# Reading a minibinder interface on YceD through single substitutions

The most distinctive residue of this site was a leucine on a loop of the target, which met side chains from a loop, a strand and the helix of the binder. The target was YceD (possibly one domain of it), the large ribosomal RNA subunit accumulation protein from Pseudomonadota, and the binder was an 80-residue miniprotein. Nothing was tested at the bench: all structures and effects on binding were computed.

Target sequence: MLLNELPKYIQPVKLCRTAPLKGTQLSGDISLCNLNDLSQELKSQKNAVVSVSLNFSTDGEGICCIKGDLAVNLSLICQRCLQPMDYFLESSFQVSPVASDQEAQHLPSRYEPLLTHDGEISLAEWIAEEIHLALPLAPRHEPSCVSYDTKDEGDESGSNSPGSPFAKLADLK

Starting binder: NYYRNYKPQPISPDITAEVLELYKDEDGNKYVRVRFEDRGQEITAEMRDDRFKIEAEGPLPDKVRRIALRFARRLLKQLQ

Modelled complex:
């Protein structure tokens, strides 16, 4: 199965050198199920579609640069109530293709290293990695959800009632 | 800004990341310490500003080293 209008493999340095000043643009949609190396939580989201935009250019110092943006609507587990939540994930990144860890160590800090293999990289593997790196650390619903580990600070019950789900009135709006 | 006790999160099918510490001190120096688990092996990484250190119980694949570096660096860039 091929990525929607995006190549399965790219040669990033060649793309950066094709039109170094104007840049080379690759944009398209990829179903999450067509990505490689997704965690099990993400793989279960069969209908999620990632929009991807990549610009390949060369900067003023002659360094290959890829400016990327991705966006995808995900279902994540809220860390407050442990129920599913909709999450619009967006990520912008700036990477430079490198052939080795030694090249990566000499890369200016404004770029993140993107390791290639014989000048090539799999988009399905790379975009999956970018999604994982962009996941929020503690996703939660907007402040209206109720925690399963609720301990009420209320003064009516003496603070020792673990099964007392006191909902805040803001949840009623 | 000091933050700890994040739940582990997946960064690949075989690797999870648990952020143990993430903060910016009074002098503006940034620090992160992350515990990775890769197919049952524990890997600990830390980054202070631009200095990255990583330790593993056994062999450390280059892919894991690169992902750990990228993850730590992105967390530090998000601190403000």
């Amino acid at each position: 199965m091929l990525l929607n209008e995006l190549p399965k493999y790219i040669q990033p340095v060649k793309l950066c050198r094709t039109a170094p000043l104007k840049g080379t643009q690759l944009s398209g949609d990829i179903s999450l199920c067509n990505l490689n190396d997704l965690s099990q939580e993400l793989k279960s989201q069969k209908n999620a579609v990632v929009s991807v935009s990549l610009n390949f250019s060369t900067d003023g110092e002659g360094i290959c640069c890829i400016k990327g943006d991705l966006a995808v609507n995900l279902s994540l587990i809220c860390q407050r109530c442990l129920q599913p939540m909709d999450y619009f994930l967006e990520s912008s990144f700036q990477v430079s293709p490198v052939a080795s860890d030694q090249e990566a160590q000499h890369l200016p800090s404004r770029y993140e290293p993107l390791l290639t293999h014989d000048g090539e990289i799999s988009l399905a593997e790379w975009i999956a990695e970018e999604i994982h790196l962009a996941l929020p650390l503690a996703p939660r619903h907007e402040p209206s959800c109720v925690s399963y580990d609720t301990k009420d600070e209320g003064d009516e019950s003496g603070s020792n009632s673990p099964g007392s789900p006191f909902a805040k009135l803001a949840d009623l709006k | 800004n000091y933050y700890r006790n994040y739940k582990p999160q997946p960064i690949s099918p075989d690797i999870t990341a648990e952020v143990l510490e993430l903060y910016k001190d009074e002098d503006g120096n940034k620090y992160v310490r992350v515990r990775f688990e890769d197919r049952g092996q524990e890997i600990t990484a830390e980054m202070r500003d631009d200095r990255f250190k990583i330790e593993a119980e056994g062999p450390l694949p280059d892919k894991v080293r690169r992902i750990a570096l990228r993850f730590a660096r992105r967390l530090l860039k998000q601190l403000q």

That leucine was the target's Leu137, contacted by binder Tyr6, Val19 and Leu75. The binder's helix also lay against Leu133 and an acidic patch made of Glu112, Glu129 and Glu130. Each round made one substitution in the working design, meaning the best design up to that point.

## Round 1: R70Q

R70Q decreased predicted affinity sharply. Arg70, on the binder's helix, had formed salt bridges with target Glu112, Glu129 and Glu130 while resting against Leu133. Glutamine is shorter and neutral, and could not keep those ionic pairs. The variant could not be placed reliably on the target, so how much of the loss came from charge was unclear.

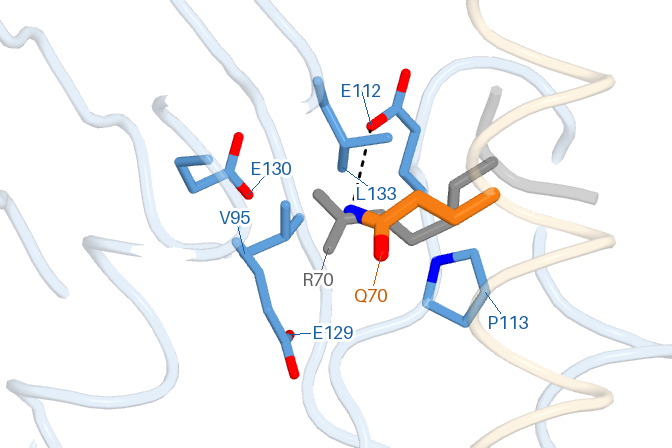
R70Q near Glu112, Glu129, Glu130 and Leu133, with the old side chain gray, the new one orange and target residues blue. Each close-up shows one of several predicted models, with close polar atoms joined by dashes; only those that persist from model to model count as bonds in the text.

## Round 2: R74I

With R74I, predicted affinity decreased steeply. One helical turn further along, binder Arg74 had paired with target Glu112 and Glu130 and leaned on Leu133. Isoleucine offers a greasy surface but neither the reach nor the charge, which probably left the carboxylates short of a partner. No dependable binding pose emerged.

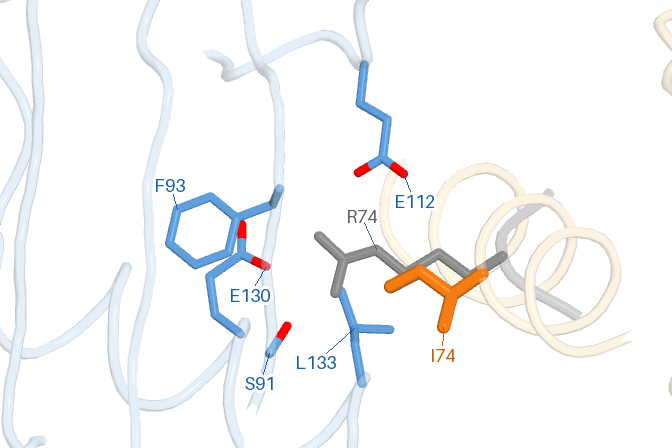
R74I with target Phe93, Glu112, Glu130 and Leu133.

## Round 3: D62Y

A large decrease in predicted affinity followed D62Y. Asp62, on the binder's helix, had sat near the like-charged target Asp101. Tyrosine removed that repulsion, made a backbone hydrogen bond to Asp101, and contacted Pro113 and Leu115. These attractive-looking contacts belonged to a different pose, however, so the bulky ring may have fitted only at the expense of the original arrangement.

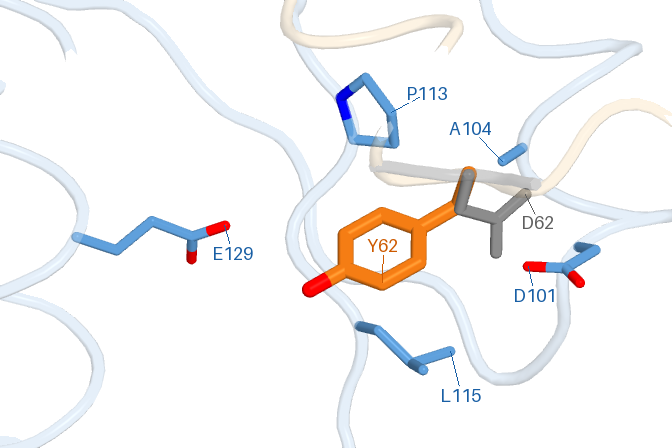
D62Y with target Asp101, Pro113 and Leu115, the old binder superposed on the new pose.

## Round 4: E18Q

E18Q increased predicted affinity and became part of the working design. This position, on the binder's third strand, had no stable contact with the target before or after, so contacts did not explain the gain. Removing a negative charge might have helped against an acidic site, but that was only an inference.

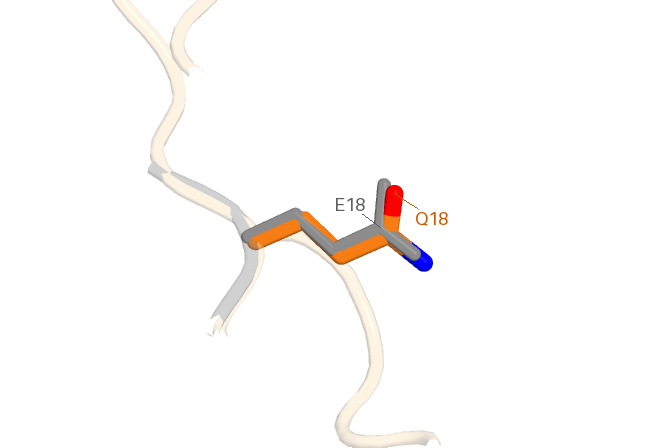
E18Q, with no target residue near enough to draw.

## Round 5: R74Y

Predicted affinity decreased heavily with R74Y. Binder Arg74's salt bridges to target Glu112 and Glu130 were again forfeited, and again no trustworthy pose was found. Tyrosine is longer than isoleucine and can donate a hydrogen bond, yet neither stood in for arginine. The shared shortcoming was plausibly the lack of a positive charge on a flexible arm.

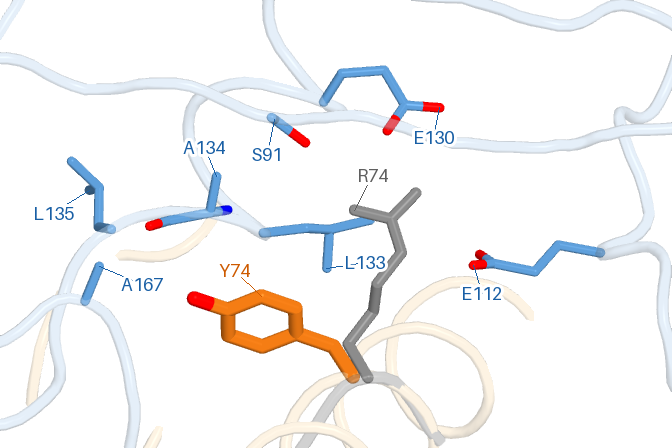
R74Y with target Glu112, Glu130 and Leu133, the variant superposed on the earlier design's pose.

## Round 6: K63R

K63R decreased predicted affinity. In the working design, Lys63 on the binder's helix formed a salt bridge with target Asp37, whereas arginine held no lasting contact. The charge was the same, so the size and geometry of the guanidinium group may have suited this spot less well than lysine's compact tip.

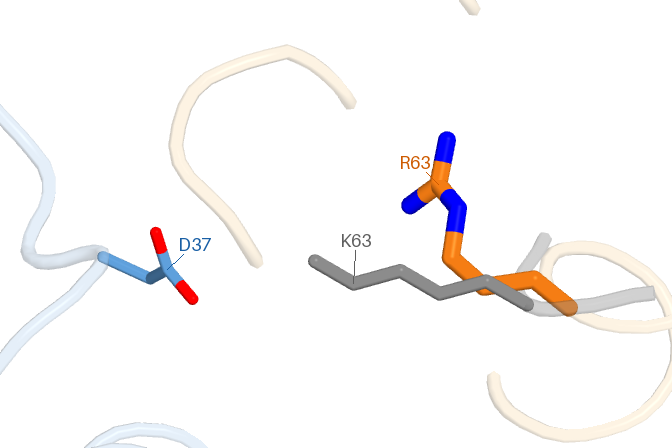
K63R beside target Asp37.

## Round 7: F71P

F71P brought a severe decrease in predicted affinity. Binder Phe71 had rested on target Leu133, while proline touched Glu112 in a shifted pose. Binder Arg65 gained a salt bridge to Asp101, but Tyr6 lost Ala138 and Val19 lost Leu137. Proline both removes the aromatic ring and tends to distort a helix, and either could have caused the damage.

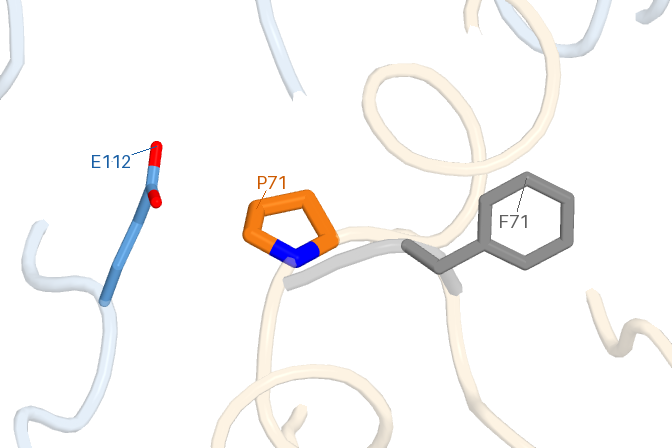
F71P with target Glu112, the old binder superposed on the new pose.

## Round 8: Q9E

For Q9E, predicted affinity decreased greatly. Gln9, on the binder's second strand, had lain against target Leu137, and the glutamate variant had no credible pose. The two side chains are nearly the same shape, which pointed to charge. A carboxylate is costly to shield from water beside a leucine, and it would also add repulsion from an acidic target.

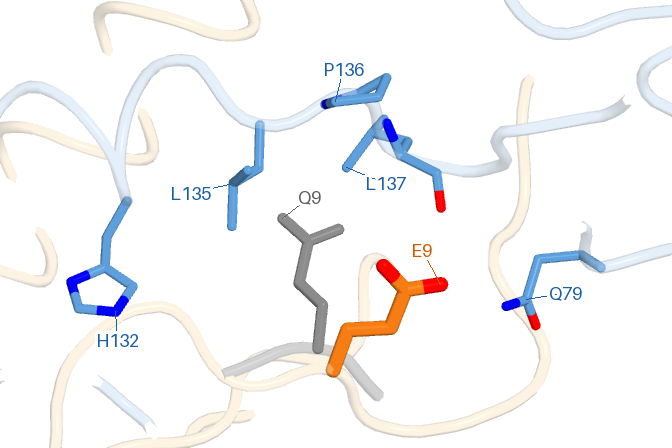
Q9E with target Gln79, His132 and Leu137, the variant superposed on the earlier design's pose.

## Round 9: R70V

R70V left predicted affinity essentially unchanged and was not kept. Binder Arg70's salt bridges disappeared, and valine simply touched target Glu112. The pose shifted, with binder Asp62 hydrogen-bonding to the backbone of Asp101 and Arg65 forming a salt bridge to its side chain. Those gains may have offset the loss. A positive charge at position 70 was therefore not indispensable, and its removal could not fully explain the glutamine result.

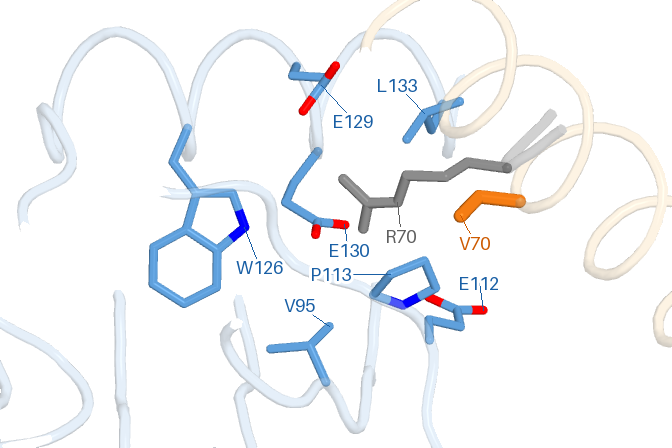
R70V among target Glu112, Glu129, Glu130 and Leu133.

## Round 10: R73F

Predicted affinity stayed about level with R73F, so the working design kept its arginine. Arg73, on the binder's helix, had only grazed target Tyr111, Glu112 and Pro113. Phenylalanine settled against His132 and Leu133, reasonable partners for an aromatic ring, but in a different pose. It apparently traded one arrangement for another of similar merit.

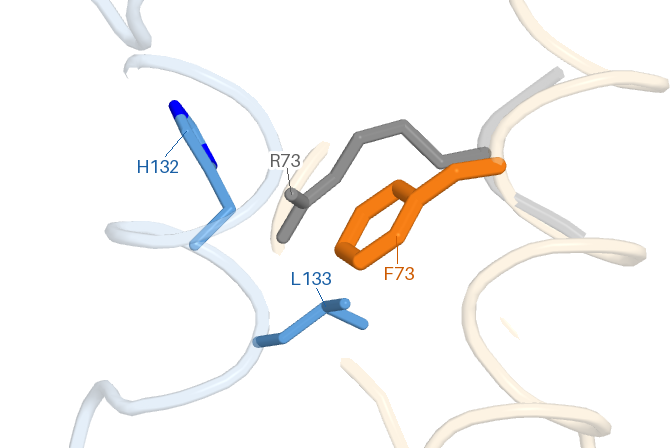
R73F with target His132 and Leu133, the old binder superposed on the new pose.

## Round 11: K77P

K77P decreased predicted affinity by a wide margin. Binder Lys77 had merely brushed target Glu112, while proline made no persistent contact and the pose moved. So faint a contact hardly accounted for the loss. More likely, proline disturbed the end of the helix carrying Arg74 and Leu75, though the lost positive charge may also have mattered.

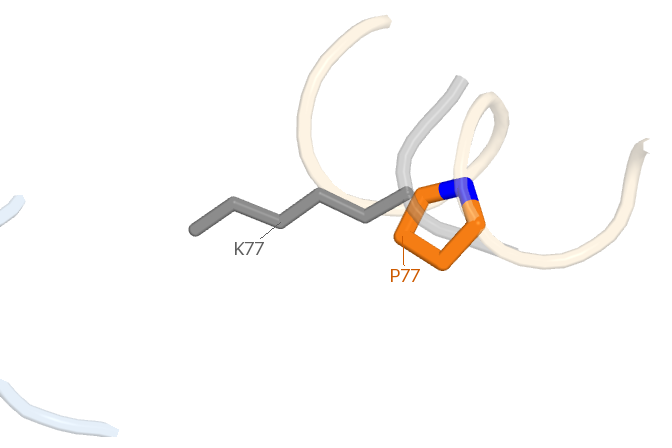
K77P, the old binder superposed on the new pose, with no target residue in drawing range.

## Round 12: D62E

Predicted affinity increased with D62E, which joined E18Q in the working design. Binder position 62 remained a negative charge close to target Asp101, so the contacts offered no explanation. Glutamate generally favors helices more than aspartate does, and its extra methylene may have let the carboxylate turn away without the bulk of tyrosine.

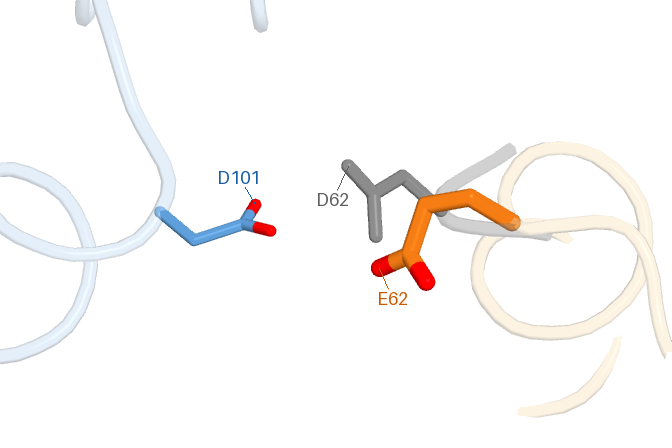
D62E next to target Asp101.

## Round 13: I11V

I11V made no appreciable difference to predicted affinity and was set aside. Ile11, on the binder's second strand, had made a backbone hydrogen bond to target His132, which valine only skimmed. In the shifted pose, binder Gln9 gained a hydrogen bond to the backbone of Leu135, while Ile67 lost contact with Glu129. The exchanges seemed to balance.

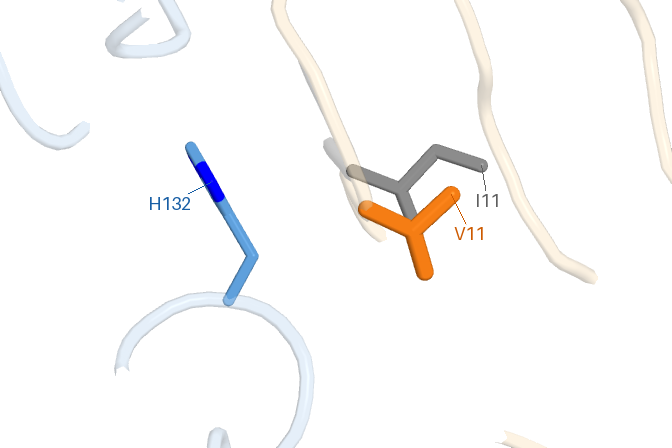
I11V beside target His132.

## Round 14: R70L

R70L led to a decrease in predicted affinity. Leucine contacted target Glu112 and Leu133, and binder Glu62 came against Asp101, but Arg70's salt bridges to the acidic patch were gone. Unlike valine, leucine brought no new polar bonds to Asp101, which might explain the difference. None of the replacements at this position had improved on arginine.

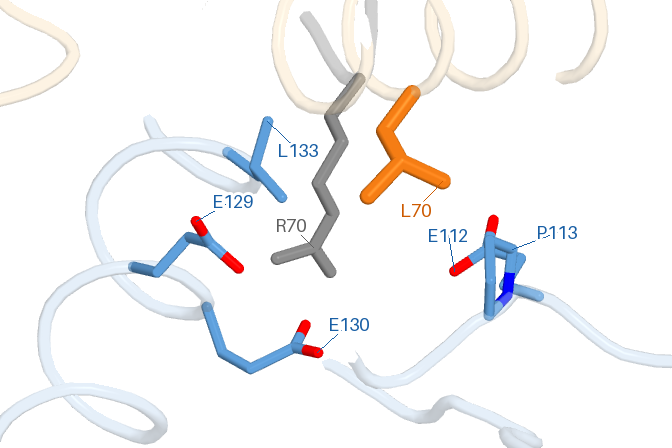
R70L among target Glu112, Glu129, Glu130 and Leu133.

## Round 15: Y6L

Y6L caused a major decrease in predicted affinity. Tyr6, on a binder loop, had covered target Leu137 and Ala138, whereas leucine reached only Leu137. Elsewhere, binder Ile67 lost Glu129 and Glu62 came against Asp101. Hydrophobicity alone seemed insufficient, and the broad tyrosine ring probably fitted this target loop better.

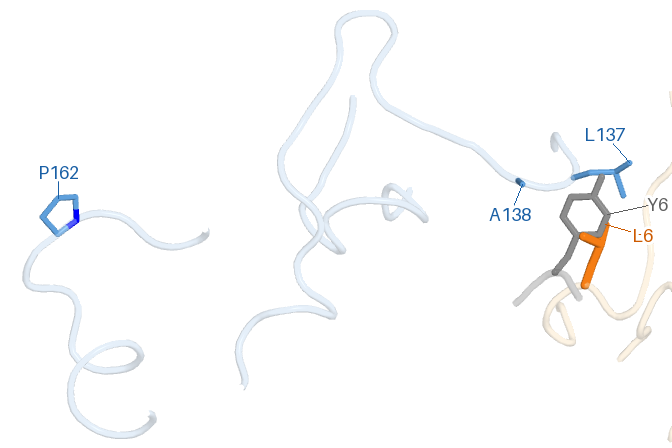
Y6L with target Leu137, Ala138 and Pro162.

## Round 16: Y2Q

With Y2Q, predicted affinity decreased. Neither residue at this position on the binder's first strand held a steady target contact, although binder Pro13 lost touch with target Leu38. The effect was presumably indirect. Tyrosine favors strands and may have helped support the binder's sheet.

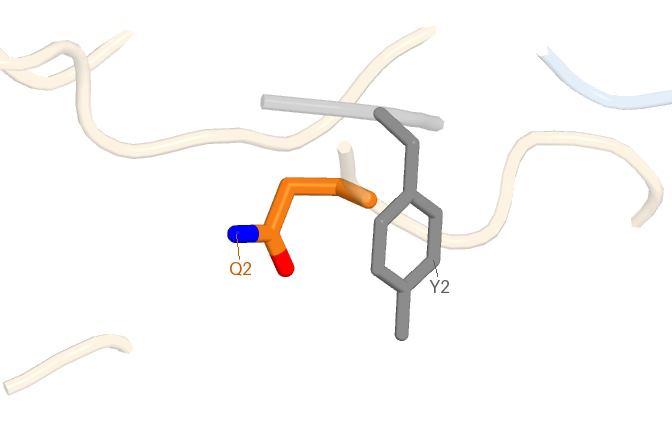
Y2Q, the old binder superposed on the new pose, with no target residue close enough to show.

## Round 17: P10L

Predicted affinity decreased drastically with P10L. Pro10, on the binder's second strand, had contacted target Ser39, and leucine did too. The pose shifted, bringing binder Glu62 against Asp101 and Arg66 against Pro113. Since the local contact survived, proline's value may have lain in its compact shape and its restraint on the backbone.

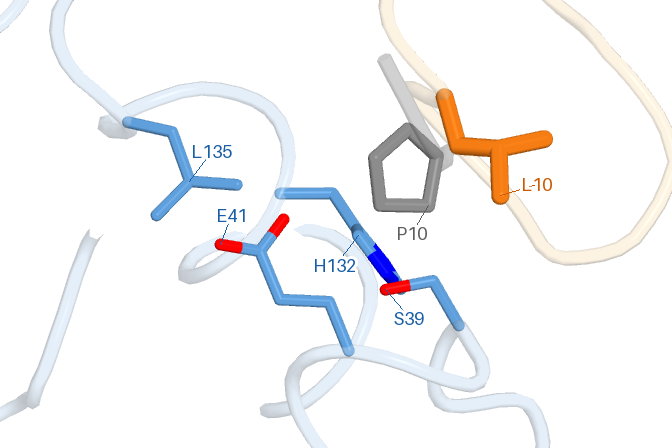
P10L with target Ser39, Glu41, His132 and Leu135.

## Round 18: K7P

K7P increased predicted affinity and was carried forward. Lys7, on a binder loop, had touched target Gln79, and proline kept that contact while adding Ala138. As the pose shifted, binder Ile67 gained Leu133, while Ile11 lost its hydrogen bond to His132 and Pro13 lost Leu38. Loops often accommodate proline better than helices do, and here it may have stiffened the segment beside Tyr6 while adding nonpolar contact.

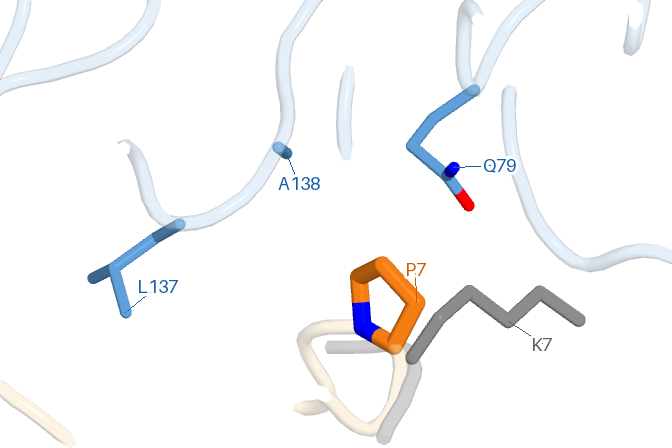
K7P with target Gln79, Leu137 and Ala138.

## The final design

The best design overall was K7P/E18Q/D62E. Its predicted affinity was far higher than the starting binder's, and its interface was modelled with confidence.

Final binder: NYYRNYPPQPISPDITAQVLELYKDEDGNKYVRVRFEDRGQEITAEMRDDRFKIEAEGPLPEKVRRIALRFARRLLKQLQ

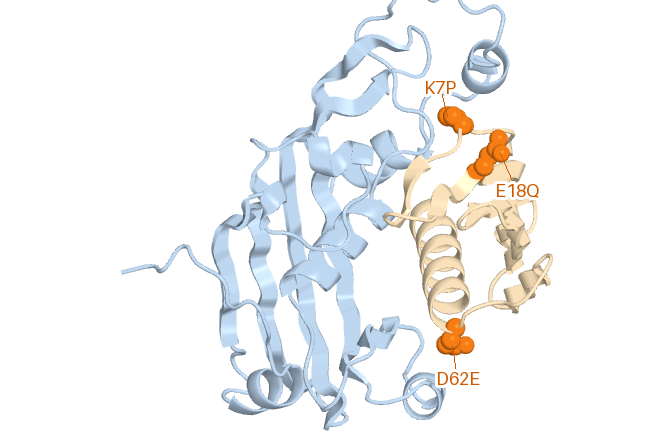
The final complex, with the target pale blue, the binder pale orange and the side chains changed by K7P/E18Q/D62E as orange spheres.

## What this target wants from a binder

The predictions favored close, largely nonpolar coverage of the target's loop at Leu137 and Ala138. Binder Tyr6 supplied a broad ring, Pro7 a compact neighbor and Gln9 an uncharged side chain, with Val19 and Leu75 completing the contact on Leu137. Nearby, binder Pro10 fitted against target Ser39 and His132, and Ile67 and Phe71 covered Leu133.

At the acidic patch, the predictions favored long, positive side chains. Binder Arg74, paired with target Glu112 and Glu130, tolerated neither replacement tried. Arg70 also reached Glu129 and was never bettered, although valine matched it in a shifted pose. Arg66 paired with target Asp101 in the final model. Around the edges, the preferred binder residues were Tyr2, Gln18, Glu62 and Lys63.

The changes to avoid, by these predictions, were proline within the binder's helix, a negative charge beside target Leu137, leucine in place of binder Tyr6 or Pro10, a bulky ring at position 62 and loss of Arg74. New contacts alone were a poor guide, since several came with a displaced binder and no gain in predicted affinity.